A lysine on a loop of bacterial SsrA-binding protein, the partner of tmRNA in ribosome rescue, lay between a glutamate and an aspartate of the nanobody examined here. Around it, the site extended from a loop phenylalanine, covered largely by the nanobody's framework, to strands bearing both charged and aliphatic side chains.

Target sequence: MVRKNNNNKATENRKARHLYNILETHEAGIALKGTEVKSLRAGKANLQDAYARVEKGELLLYNMHISPYEQGNMFNHEPKRERKLLMHKQEINRLMGQTQEKGLTLVPLKVYFKAGKAKVALAVAKGKQLHDKRRTLAEKDAKRQMERALKDQQYR

Starting nanobody sequence: QVQLQESGGGLVQPGGSLRLSCAASGFTLSSANTYWVRQAPEKGLEWVSTIGRNENKKYYKDSVKGRFTVSRDNAKNTLYLQMNSLKPEDAAQYYCAKEVYESSSDYFYGEVKDYRGQGTQVTVSS

Predicted starting complex, target first:
Amino acid sequence: MVRKNNNNKATENRKARHLYNILETHEAGIALKGTEVKSLRAGKANLQDAYARVEKGELLLYNMHISPYEQGNMFNHEPKRERKLLMHKQEINRLMGQTQEKGLTLVPLKVYFKAGKAKVALAVAKGKQLHDKRRTLAEKDAKRQMERALKDQQYR
Amino acid sequence: QVQLQESGGGLVQPGGSLRLSCAASGFTLSSANTYWVRQAPEKGLEWVSTIGRNENKKYYKDSVKGRFTVSRDNAKNTLYLQMNSLKPEDAAQYYCAKEVYESSSDYFYGEVKDYRGQGTQVTVSS
């Protein structure tokens, strides 16, 4: 089967699939500014560290970066502005209940276009904490080794 | 119904400071993302800073980080931009703005547009 090399300019959170066990996936709409749609179609968005929370009955997406649109004179957006995700109210209420459970978080897996509208695949996820203690020690060790290497280069 | 009124602009020397104010009516500042944009002569509008519904969520354009501070006073329903260490490139008409949502319930999609006031002029002269 030949897959078309025609990307829809969607962005993916590849880090999330490494860091989390995905329990559920939901499709949500996302309210965007015109310049954000243009940058998103150009592939200039980043979901690294993005997450969602239910706040006062609204589903909000944080830390999604959409680069400013490069065509000169148009009003541009704030790259990391808070964005509203769109779902049925009943589903938002269910997500609120789920995220109150310890260890569950809402993580965007990807942003894509469907019938000309931007959509977010939103995961209910649990962190992979199986070796959290060992991973933390390994991360500290790697950081110390890197810092020592940098100091050695500086003195030389 | 919704109104935003900027004030506090003026003439300053490079390195000086100004505090811009934006009085809001017809909505509560804590219910929306609000932000500052600016427009220099013969240039497009440029985003400067945002304060979220949660006032601890503050964002800045890289060129103003460390020099500008956005804040709000919920009791006065007023947004502020403290501008320090002003540079000639900061000279512009400054506007405060809020997001306005237009959405369709049938397909769960939406468009965000911006409402802004008339602005206040900041001039930086050497």

All structures were computed, and every effect on binding was a prediction rather than a measurement. Residues were numbered sequentially along each chain, without an antibody numbering scheme. Each mutant carried one swap in the binder and was compared with the running best, initially the starting nanobody.

E99R replaced a CDR3 glutamate that lay against target K33 and R81 and formed salt bridges with both. The swap was predicted to weaken binding greatly, and the mutant could not be placed reliably on the target. Charge reversal probably turned attraction to these basic residues into repulsion.

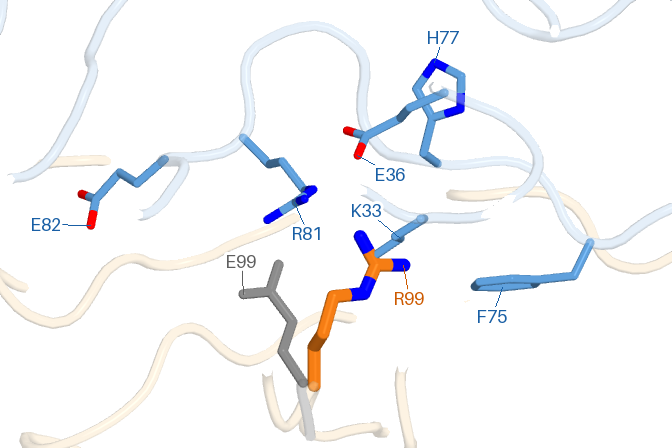
E99R is laid onto the earlier pose near target K33 and R81, with the old side chain gray, the new one orange and target residues blue. Each close-up shows one of several predicted models, with close polar atoms joined by dashes; some don't hold up in repeat predictions, and the text doesn't count them.

D114W exchanged the CDR3 aspartate that paired with target K33 and touched target F75 for tryptophan. Binding was predicted to be severely impaired, and no dependable complex emerged. An indole can pack against phenylalanine, but here it removed a charge partner for the lysine and may have been too bulky.

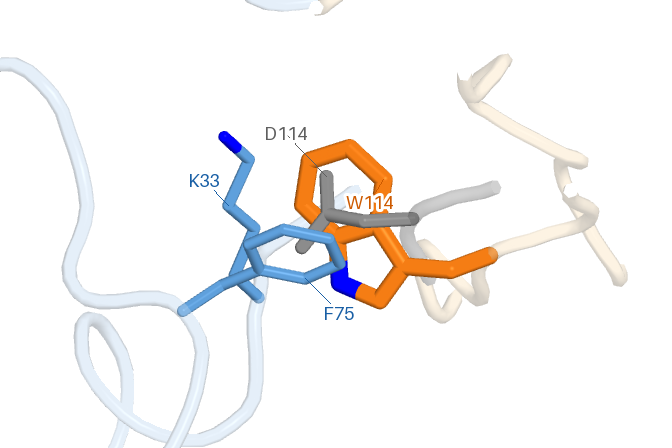
D114W is shown beside target K33 and F75.

E111A shortened another CDR3 acid, which only grazed target L32. Predicted binding was essentially unchanged, and the swap was not retained. Alanine grazed the same leucine, although binder W47 lost contact with target P79 and the backbone of binder Y107 lost its hydrogen bond to target K119. Lacking a basic partner on the target, this glutamate apparently contributed little.

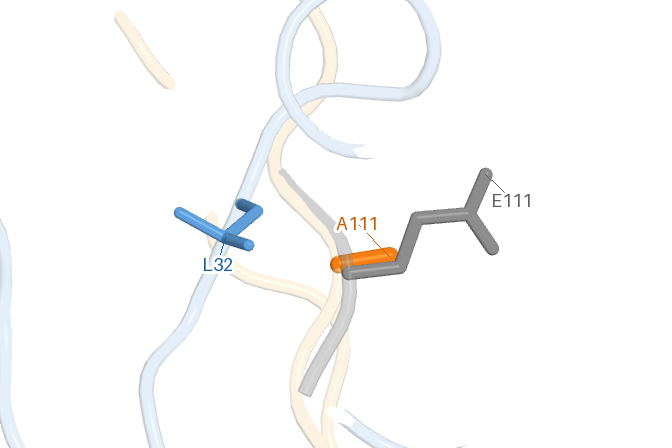
E111A is shown next to target L32.

G110A added a methyl group to a CDR3 glycine whose backbone was hydrogen-bonded to that of target L32. This swap was predicted to strengthen binding, and the mutant became the running best. In place of that bond, alanine made light contact with target I30, A31, L32 and L86, while binder W47 drew away from target P79. The methyl may have suited this nonpolar patch or reduced the loop's flexibility.

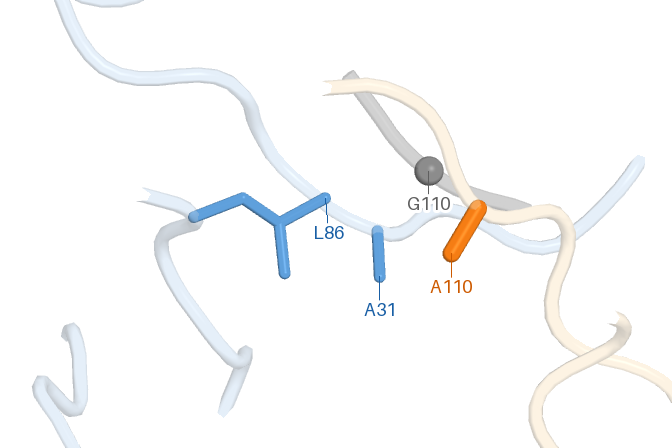
G110A is shown near target A31 and L86, with the old binder laid onto the new pose.

D114W was retested alongside A110, again removing the aspartate that contacted target K33 and F75. As before, it was predicted to weaken binding sharply, with no trustworthy placement of the binder. The alanine evidently could not compensate.

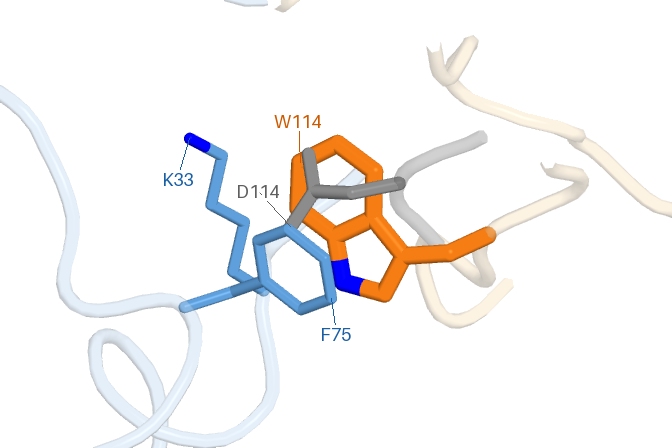
D114W is drawn with target K33 and F75.

A110P put proline where alanine had brushed target I30, A31, L32 and L86. The mutant was predicted to bind far more weakly, and its position on the target was uncertain. Proline restricts the backbone and lacks an amide hydrogen, so it may have distorted the stretch of CDR3 running along target L32.

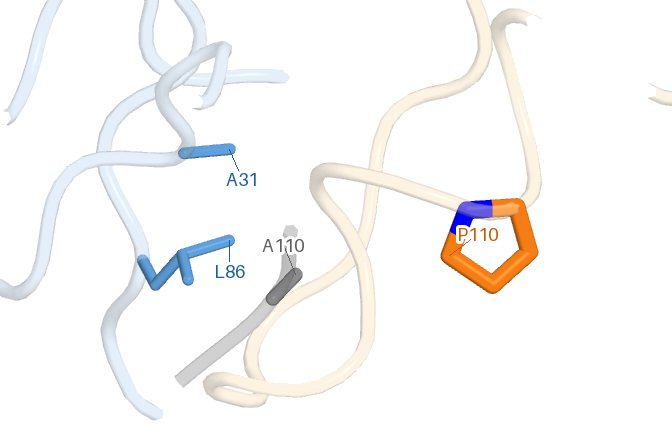
A110P is overlaid on the earlier pose beside target A31 and L86.

Y101D replaced a CDR3 tyrosine that rested on target A31 and K84. The swap was predicted to impair binding heavily and yielded no reliable arrangement. Although aspartate could in principle pair with the lysine, the ring's broad packing surface seemed to matter more.

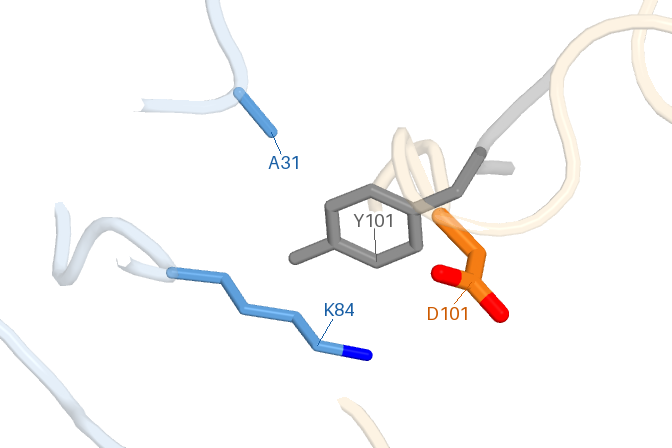
Y101D is overlaid on the earlier pose beside target A31 and K84.

Y107V introduced a small, branched side chain where a CDR3 tyrosine had leaned on target H88. It was predicted to improve binding and joined A110 in the running best. Valine contacted target M87 as well as H88, binder F108 reached target A28, and binder R53 gained a backbone hydrogen bond to target E82. Meanwhile F108 lost its contacts with target L86 and K119, and binder T50 its hydrogen bond to target E78. The smaller residue may have let the loop settle differently, though no single contact clearly explained the gain.

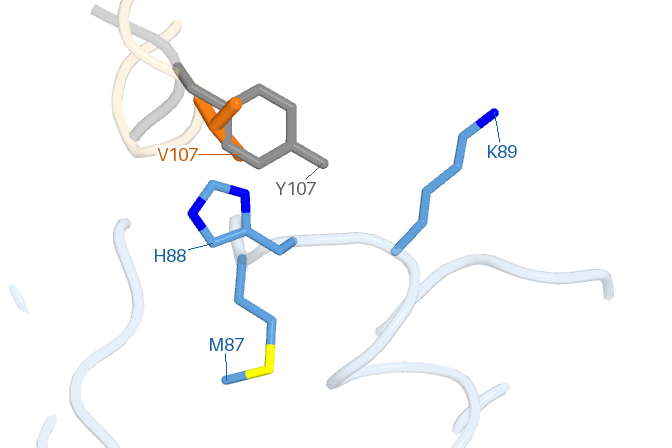
Y107V is shown with target M87, H88 and K89.

A110P was repeated with V107 present, where the alanine lightly touched target A31, L32 and L86. Binding was again predicted to weaken drastically, without a credible complex. The conflict with proline therefore seemed independent of the swap at binder position 107.

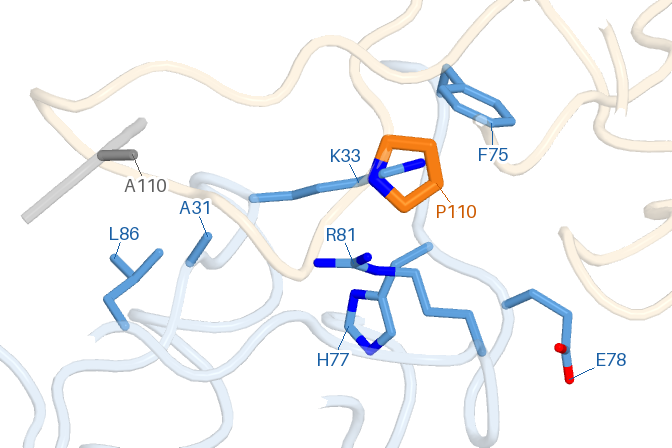
A110P is laid onto the earlier pose among target residues including A31, K33 and L86.

S103Y enlarged a CDR3 serine that had no consistent target contact. The swap was predicted to leave binding about the same and was set aside. Tyrosine hydrogen-bonded to target K84 and lay against target L86, while binder T50 and F108 regained target E78 and L86, respectively. However, binder V107 left target M87 and H88, and binder R53 lost its backbone bond to target E82, so gains and losses may have cancelled.

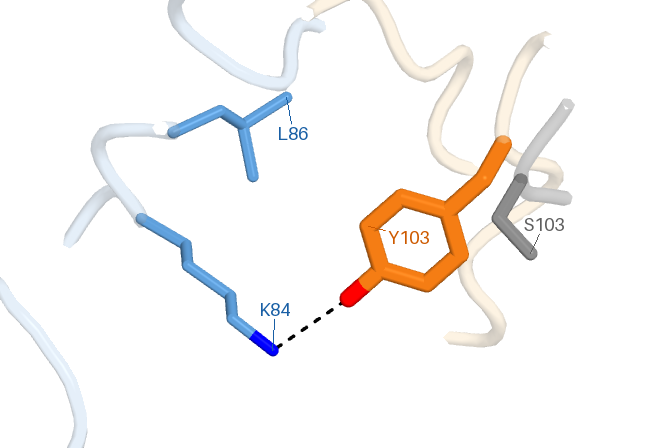
S103Y is shown beside target K84 and L86.

T34S removed a methyl group from a CDR1 threonine with no persistent contact to the target. Binding was predicted to strengthen, and S34 entered the running best with V107 and A110. Serine likewise made no lasting contact, while binder R53 lost a salt bridge to target E82 and binder D114 its packing against target F75. The contacts did not explain the improvement.

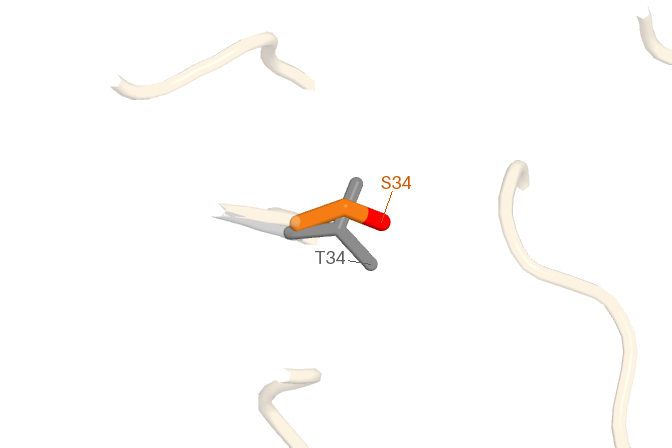
T34S is shown with the old binder laid onto the new pose and no target residue near enough to draw.

V107Y restored tyrosine where valine had packed against target M87 and H88. The reversion was predicted to impair binding, so valine stayed. Tyrosine merely skimmed target L86 and binder F108 lost target A28, although binder D114 gained packing against target K33. The large ring again seemed to fit this part of the loop less well.

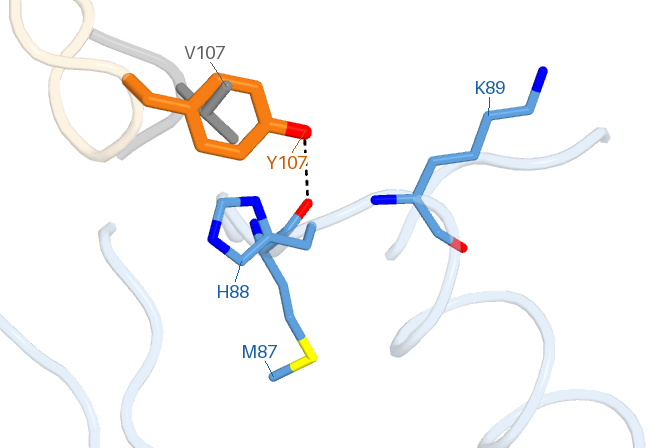
V107Y is shown with target M87, H88 and K89.

N33A truncated a CDR1 asparagine that hydrogen-bonded to the backbone of target E82. Weaker binding was predicted, and asparagine was kept. Alanine made no stable contact and no other contacts changed, which pointed to the missing hydrogen bond as the likely cause.

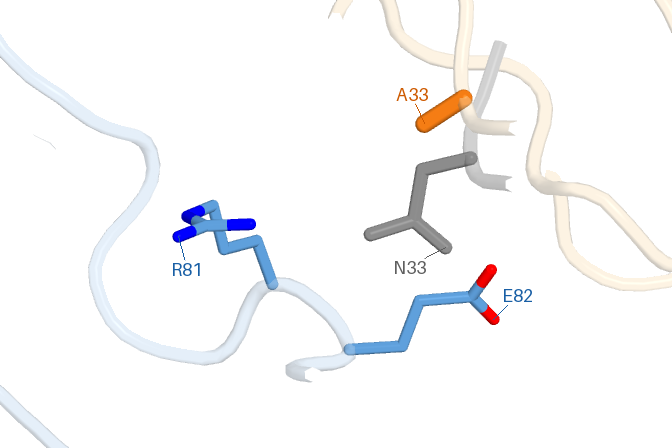
N33A is shown near target R81 and E82.

V107P exchanged the valine lying against target M87 and H88 for proline. Predicted binding hardly moved, leaving the running best as it was. Proline only brushed target L86, while binder Y35 and F108 lost their packing against target F75 and A28, respectively. Since the valine's contacts proved dispensable, its advantage over tyrosine more plausibly came from compactness.

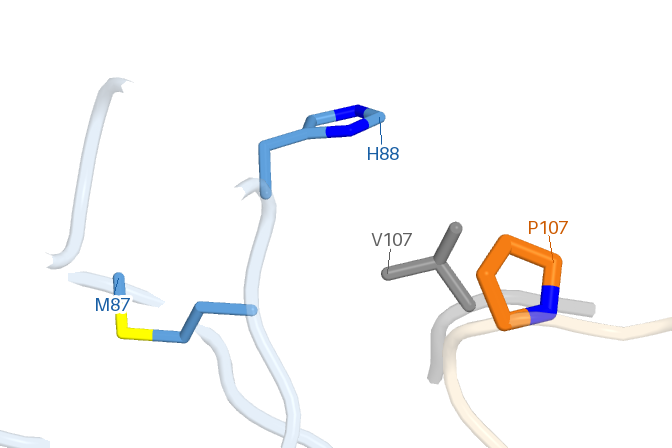
V107P is shown beside target M87 and H88.

S103Y was revisited with S34 in place, the serine at binder position 103 still lacking a steady partner. This time it was predicted to improve binding and was carried forward. Tyrosine again hydrogen-bonded to target K84, binder R53 recovered its salt bridge to target E82, and binder D114 gained packing against target K33. The two backgrounds differed only by T34S, suggesting that this CDR1 swap influenced how well the tyrosine was accommodated.

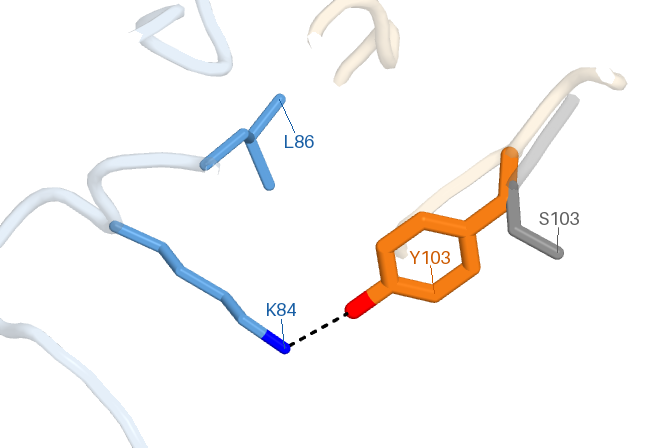
S103Y is drawn with target K84 and L86.

A110W placed an indole where alanine had lightly met target I30, A31, L32 and L86. The swap was predicted to weaken binding and was dropped. Tryptophan packed against target L86, and hydrogen bonds involving backbone atoms appeared from binder Y101, V107 and Y109 to target K84, K117 and I30, respectively. Yet binder Y103 lost its bond to target K84, binder D106 its salt bridge to target K117, and binder V107 its contact with target H88. The bulk probably rearranged CDR3 at a cost that the new contacts did not repay.

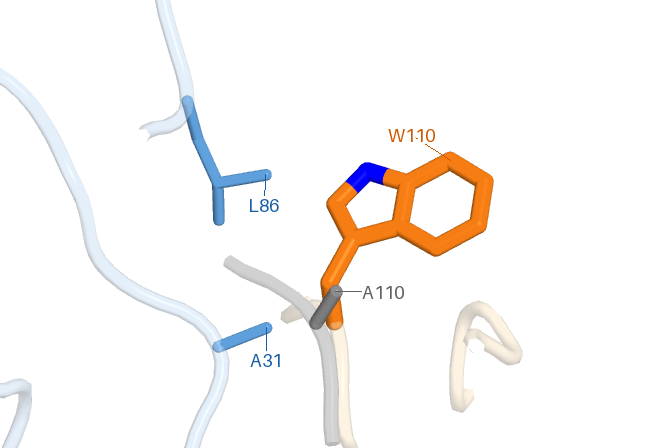
A110W is shown near target A31 and L86.

The best design overall combined T34S, S103Y, Y107V and G110A. Together these swaps were predicted to strengthen binding greatly over the start, and the interface was modelled with confidence.

Final nanobody sequence: QVQLQESGGGLVQPGGSLRLSCAASGFTLSSANSYWVRQAPEKGLEWVSTIGRNENKKYYKDSVKGRFTVSRDNAKNTLYLQMNSLKPEDAAQYYCAKEVYEYSSDVFYAEVKDYRGQGTQVTVSS

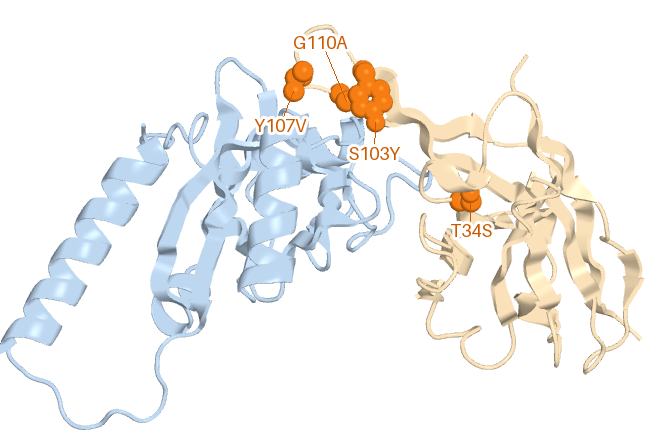
The final complex is shown with the target pale blue, the binder pale orange and the side chains that differ from the start as orange spheres.

The predictions favored acidic side chains at binder positions 99 and 114 facing target K33, with E99 also engaging target R81. They also favored an aromatic ring at binder position 101 against target A31 and K84, and a hydrogen-bonding asparagine at 33 for the backbone of target E82. Other modelled contacts were never varied: binder Y35, V37, L45 and W47 surrounded target F75, binder V112 paired its backbone with that of target L32, and binder F108 lay against target A28, M87 and H88. Binder R53 and D106 added salt bridges.

Within the binder, predicted affinity benefited from alanine at 110, a compact residue at 107, serine at 34 and, once that serine was present, tyrosine at 103. The changes to avoid were those that removed the acids facing target K33, the ring at 101 or the amide at 33, returned tyrosine to 107, or put proline or tryptophan at 110.